# Mutating a minibinder against a DUF1573 protein

The target is a DUF1573 domain-containing protein from Flavobacteriales.

Target sequence: MDPARDNAEAPAAAPAEAGPTTSITFAENSHDFGTIDEGDVVTHTFTFTNTGDNPLILDKCKGSCGCTVPQCPKEPIAPGATGEIEVKFNSKGKKNKQTKTVTINANTVPEQTRITISANVTPAPADAAGK

Starting minibinder: SEERREMLEMMLRMLIRIRQRVIEPIVERNARELREERRRMPGVSPEEARRRMERVRERIRRREPEEKRRIAMLDRMMDIVDELLDQ

Here is the predicted structure of the unmutated complex.
Amino acid sequence: MDPARDNAEAPAAAPAEAGPTTSITFAENSHDFGTIDEGDVVTHTFTFTNTGDNPLILDKCKGSCGCTVPQCPKEPIAPGATGEIEVKFNSKGKKNKQTKTVTINANTVPEQTRITISANVTPAPADAAGK
Amino acid sequence: SEERREMLEMMLRMLIRIRQRVIEPIVERNARELREERRRMPGVSPEEARRRMERVRERIRRREPEEKRRIAMLDRMMDIVDELLDQ
């Protein structure tokens, strides 16, 4: 009664990518620019805190379109410390209600945190004849 | 096509709200469990404090696979809707 030995390999050391997790807390996770004119470029800065016990590492920050560009800190954020994410929205070619998502990958649970911006985009100068 | 875009915009806003309702209880429970264990630390040695906190973190970590699956489905749906809106 011999189990096949060629199937019992010593586990290779897994990459240590499952590092310790922490927590990220945003003061606000959405921002409404209100009504803007098509072609406006608007900016909002989101503030967050590392509310966990381990350094917070933001691995990737991505907007849902090329029109929405986040800038995220590259260095780790210590427990209890704050950071900022600046989000720019370019409304060229957009109209009416626009909701855009910024996705932040980090050593958190969930790994992806999503923050949003919204605007009502006026596609042309107001036209009183439209009444 | 503007009618299609408006429908996708509504779907995105709904998914954002659903995702928040899934995540808020998870984050709140995790924070509460950590806070409650920290409140029980007076008189505890540093080594025992670390061990107790690690047990709480392990309990939280054991729930993560199921929580991640639920959130991953919503994120996949949101990614699809975002891509359609970016056309």

The structures and binding outcomes that follow are all computed, not measured.

## The binder's ends and the target strand at T99

Round 1 mutates the binder with E6R and P65G. E6, in helix 1, only brushes target N96, and P65, in helix 2, has no lasting contact. Adding the pair should weaken binding, so the starting design remains the baseline. Neither new residue engages the target, and binder R5 loses its hydrogen bond to the backbone of target K95. An extra positive charge near the target's lysines may be unwelcome.

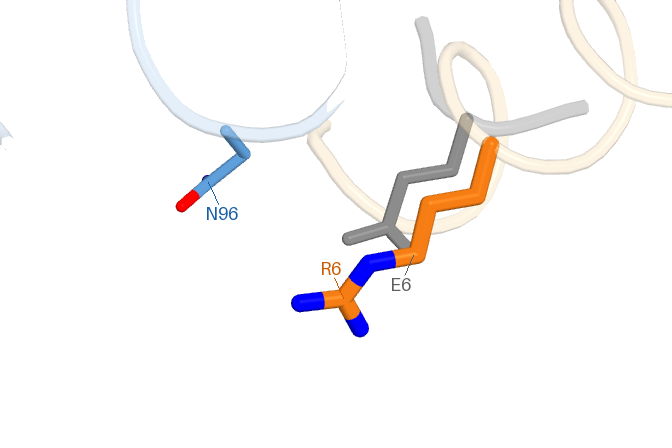
E6R beside target N96, with the old side chain in gray, the new one in orange and target residues in blue. The close-ups each come from a single predicted structure, whose polar contacts are dashed; the discussion ignores those that don't recur across predictions.

Round 2 tries E2R and D86S. E2 rests against target K95 and hydrogen-bonds to target N96, while D86 touches target C65. This variant is probably far looser than the baseline and is dropped. It cannot be docked reliably, so its contacts are unknown. Both mutations remove acids near target lysines, which may cost electrostatic attraction.

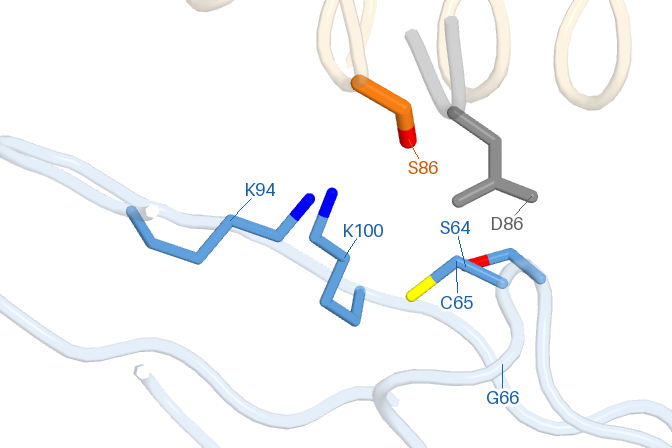
D86S with target S64, C65, G66, K94 and K100.

Round 3 combines L12N and D75S. L12 lies against target T99, and D75 forms a salt bridge with target R114. The modeled complex suggests much looser binding, and the baseline stays. N12 hydrogen-bonds to the backbone of target T99, but binder E9 loses its hold on that threonine's side chain. S75 only grazes target Q112 and R114. The new bond apparently cannot repay the lost packing and charge pairing.

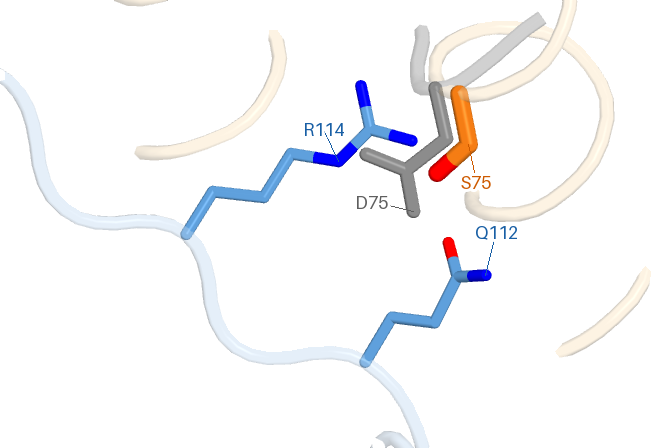
D75S with target Q112 and R114.

Round 4 makes R13E and L74F. R13 lies across target K97 and T99, whereas L74 has no regular contact. Predicted affinity is lower, so neither is kept. E13 gains a salt bridge to target K97 and a hydrogen bond to target T99, F74 stays clear of the target, and binder Q20 loses its bond to target N29. These contacts do not readily explain the decline.

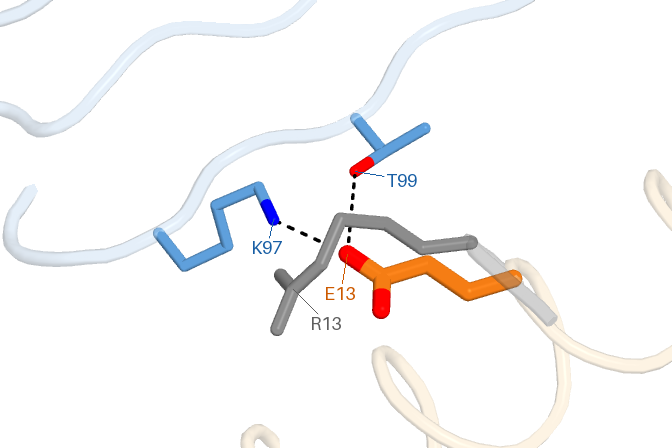
R13E with target K97 and T99.

## Helix 2 and target R114

Round 5 introduces M78N and D86V. M78 leans on target R114, and D86 meets target C65. For this variant, the predicted strength of binding shrinks sharply, and the baseline holds. N78 hardly reaches target R114, and V86 only skims target S64. Methionine can cover the hydrocarbon stretch of an arginine in a way that short, polar asparagine cannot, though losing D86 may matter too.

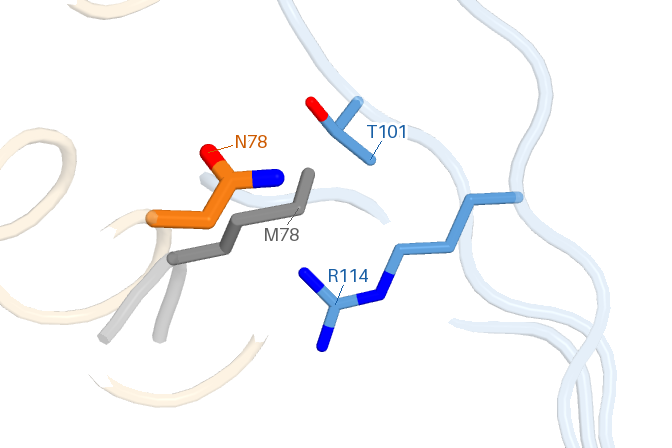
M78N with target T101 and R114.

Round 6 pairs D79S with D82E. D79 makes a salt bridge to target R114, and D82 sits against target S64. Adding these mutations should leave binding about the same, so the baseline is unchanged. S79 gives up the bridge, and binder D75 packs less against the arginine. The longer E82 keeps its contact with target S64, hydrogen-bonds to target T101 and bridges to R114 itself. Gain and loss may cancel.

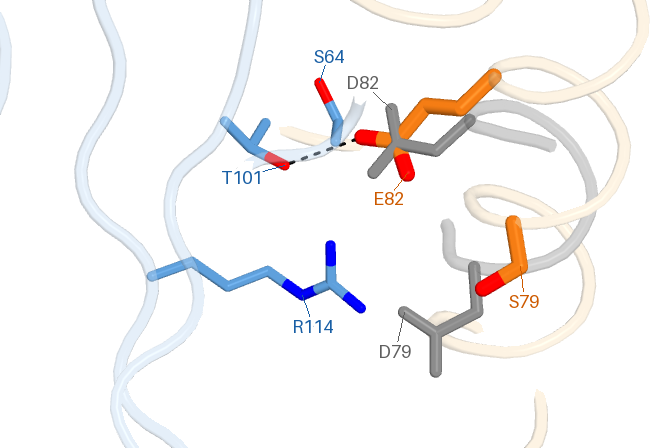
D82E and D79S with target S64, T101 and R114.

## Along helix 1

Round 7 tests E9A and E67P. E9 lies along target K97, Q98 and T99, hydrogen-bonding to both the backbone and side chain of T99. E67, in helix 2, has no persistent contact. The pair is probably far looser than the baseline and is discarded. No dependable placement emerges. Alanine cannot make the side-chain hydrogen bonds of E9, and proline tends to break helices, so either could be responsible.

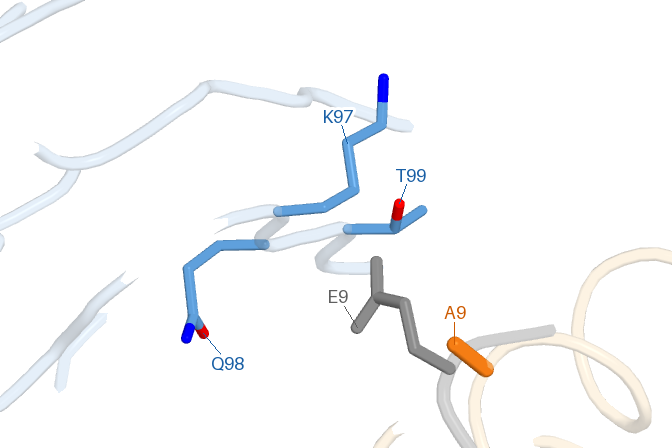
E9A, laid onto the earlier design's pose, with target K97, Q98 and T99.

Round 8 brings R19Y and I23V. R19 hydrogen-bonds to the backbone of target Q112 and presses against target R114, putting like charges together. I23 touches target P110. The modeled complex suggests tighter binding, and this variant becomes the baseline. Y19 still lies against target R114, while V23 no longer makes regular contact. Relief of repulsion is a likely reason, since a neutral aromatic ring suits an arginine neighbor.

The wider interface also shifts. Binder E24 bonds to target N29, binder N30 bonds to the backbone of target V109, and binder M53 meets target D53. Meanwhile, binder I16 leaves target T116, binder R38 loses its bridge to target D53, and binder D75 packs less against target R114. Neither mutation can take sole credit.

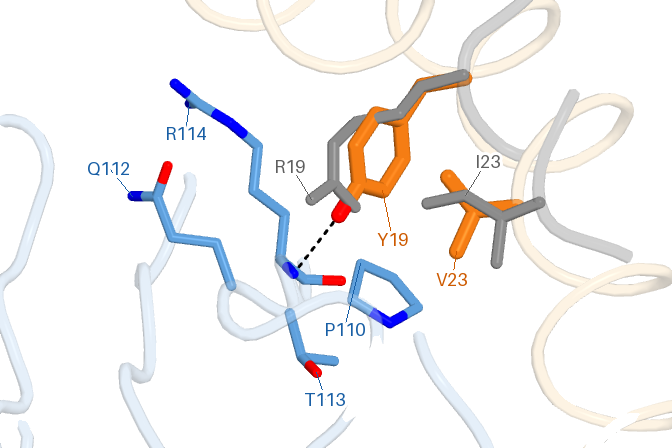
R19Y and I23V with target P110, Q112, T113 and R114.

Round 9 makes E9T and N30S. E9 holds the target strand around T99, and N30 bonds to the backbone of target V109. Predicted affinity is far lower, so the baseline stays. The binder's position is too uncertain to read contacts from. Both replacements can form hydrogen bonds, but they may be too short to reach the original partners.

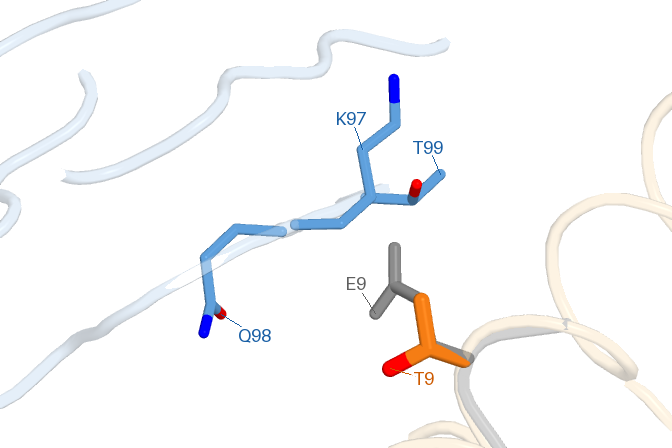
E9T, laid onto the earlier design's pose, with target K97, Q98 and T99.

## Helix 2 and its neighbors

Round 10 tries R61Q and D79G. R61 grazes target T21, and D79 bridges to target R114. For this variant, the predicted strength of binding persists, and the baseline is retained. Q61 lightly touches target P15, T21 and V109. G79 makes no lasting contact, and binder D75 loses a backbone hydrogen bond with target R114. The D79 bridge appears dispensable, perhaps because binder D75 and D82 also pair with that arginine in this baseline.

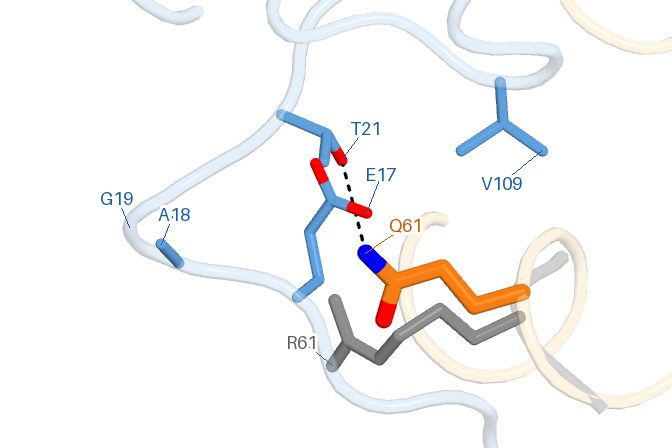
R61Q with target E17, A18, G19, T21 and V109.

Round 11 combines Q20N and D79R. Q20 now only brushes target N29, while D79 pairs with target R114. Adding these should weaken binding, and they are not carried forward. N20 stays marginal, and R79 does not engage the target. Binder E2 gains a bridge to target K95, but binder D82 loses its bridge to target R114 and binder D75 its backbone bond there. Since variants with serine or glycine at 79 hold up, the likely problem is a positive charge beside the target's arginine.

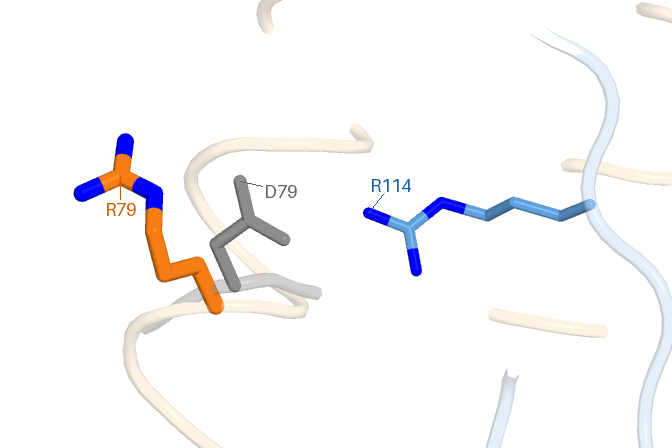
D79R with target R114.

Round 12 introduces K68R and D82Y. K68 has no regular target contact, whereas D82 touches target S64 and bridges to target R114. This variant is probably far looser than the baseline and is set aside. The prediction settles on no trustworthy arrangement. K68R is conservative, so suspicion falls on the tyrosine, which removes a charge and adds bulk.

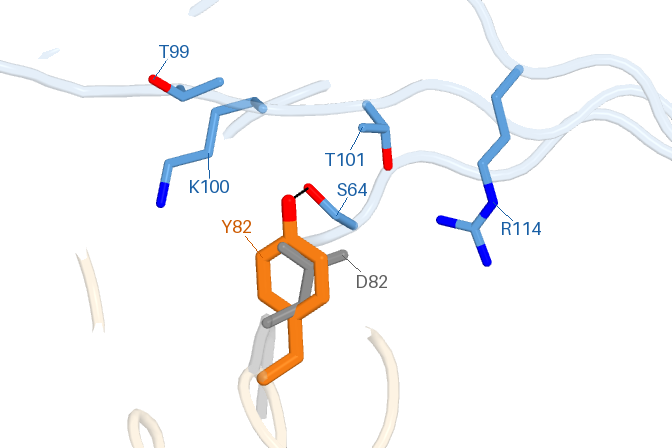
D82Y with target S64, T99, K100, T101 and R114.

Round 13 pairs E67I with D82E. E67 does not engage the target, and D82 contacts target S64 and R114. The modeled complex suggests tighter binding, making this the new baseline. I67 settles against target P110, giving the proline ring a nonpolar partner. E82 keeps both earlier contacts and adds a hydrogen bond to target T101, as in round 6, but this time with binder D79 still present. Either mutation, or both, could supply the gain.

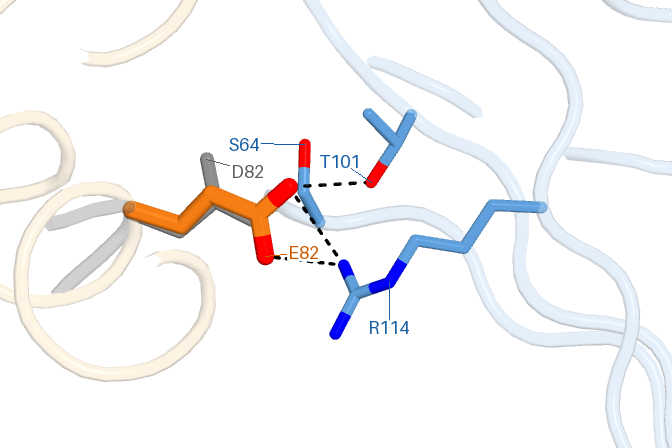
D82E with target S64, T101 and R114.

## The target's T51 loop and K95–T99 stretch

Round 14 tests L34I and I71L. L34 skims target S23, T51, G52 and D53, and I71 has no stable contact in this baseline. Predicted affinity is similar, so the baseline stands. I34 rests on target G52 and L71 on target P110. Binder Y19 gains a bond to the backbone of target R114, and binder R38 regains its bridge to target D53. The swaps preserve size and hydrophobicity, but why the added contacts bring no benefit is unclear.

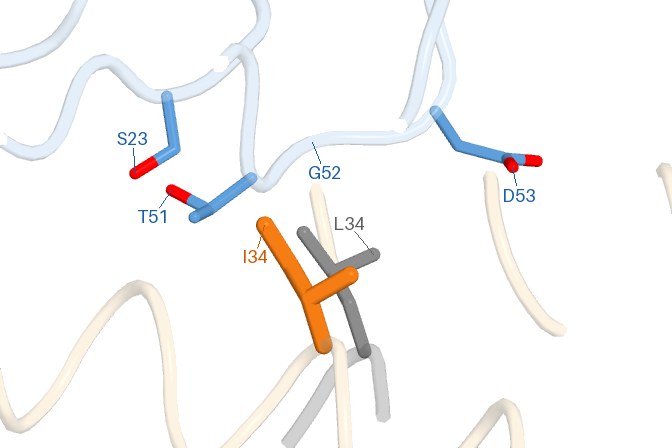
L34I with target S23, T51, G52 and D53.

Round 15 makes E6N and E9M. E6 brushes target N96, and E9 lies along target K97–T99, hydrogen-bonded to T99. For this variant, the predicted strength of binding shrinks greatly, and it is dropped. N6 loses touch, while M9 fits against target Q98 and T99 without hydrogen bonds. Binder E2 and R5 let go of target K95, and binder R13 of target K97. Length alone seems insufficient at position 9, which probably needs the carboxylate as well.

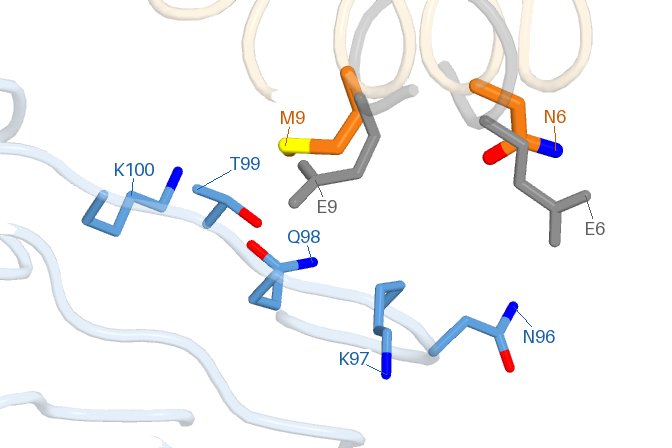
E9M and E6N with target N96, K97, Q98, T99 and K100.

Round 16 tries E2L and A31Y. E2 contacts target K95 and N96, while A31 grazes target S23, T25 and T51. Adding the pair should make binding much weaker, so the baseline stays. Y31 lies against target T51, but L2 only skims target N96. Binder R5 loses its bonds to the backbone of target K95 and K97, and binder D86 leaves target C65. Losing E2 may release this end of the interface, or the bulky tyrosine may shift the binder.

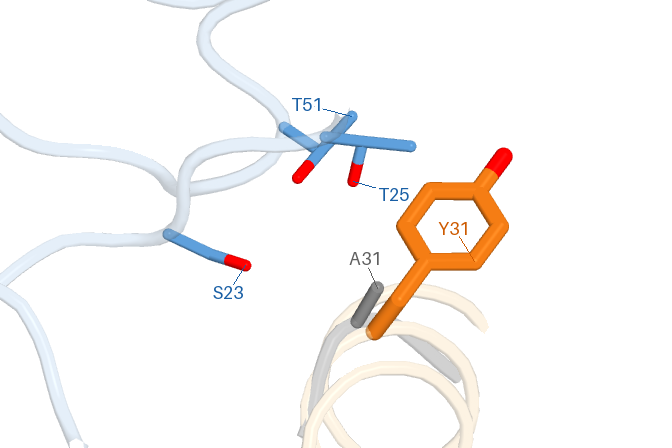
A31Y with target S23, T25 and T51.

## The whole interface

The best design comes from round 13 and carries R19Y, I23V, E67I and D82E. It is predicted to bind far better than the starting design, with a confidently modeled interface.

Final minibinder: SEERREMLEMMLRMLIRIYQRVVEPIVERNARELREERRRMPGVSPEEARRRMERVRERIRRREPEIKRRIAMLDRMMDIVEELLDQ

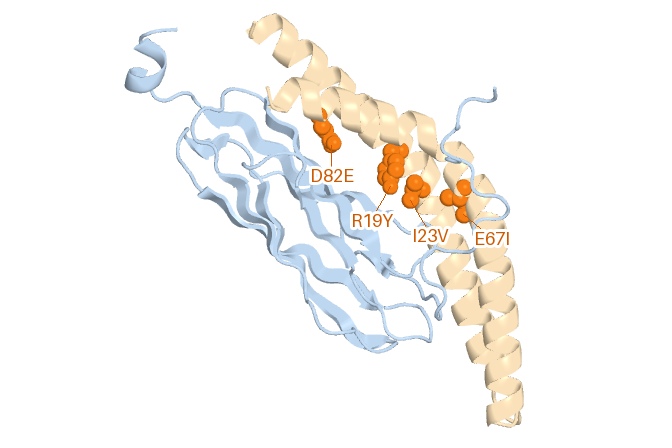
The final complex, with the target in pale blue, the binder in pale orange and side chains that differ from the start as orange spheres.

## What this target wants from a binder

Because mutations come in pairs, preferences at single positions remain inferences. Along target K95–T99, the predictions favor a polar grip from binder E2, R5 and E9, with L12 and R13 lying alongside. Every variant that replaces E2 or E9 fares far worse.

Around target R114, they favor acids and uncharged packing partners on the binder: D75 and E82 for salt bridges, and Y19 and M78 against the side chain. Glutamate at 82 also reaches target T101. Binder position 79 appears to tolerate small neutral residues.

At target V109 and P110, the favored design offers nonpolar contact from binder I60 and I67, plus a hydrogen bond from binder N30 to the V109 backbone. At the far edge, it keeps binder D86 against target C65.

The predictions argue against positive charge beside target R114, a bulky aromatic at binder position 82, proline within helix 2, and shortening side chains that reach hydrogen-bond partners. They also favor preserving these anchors over adding contacts at their expense.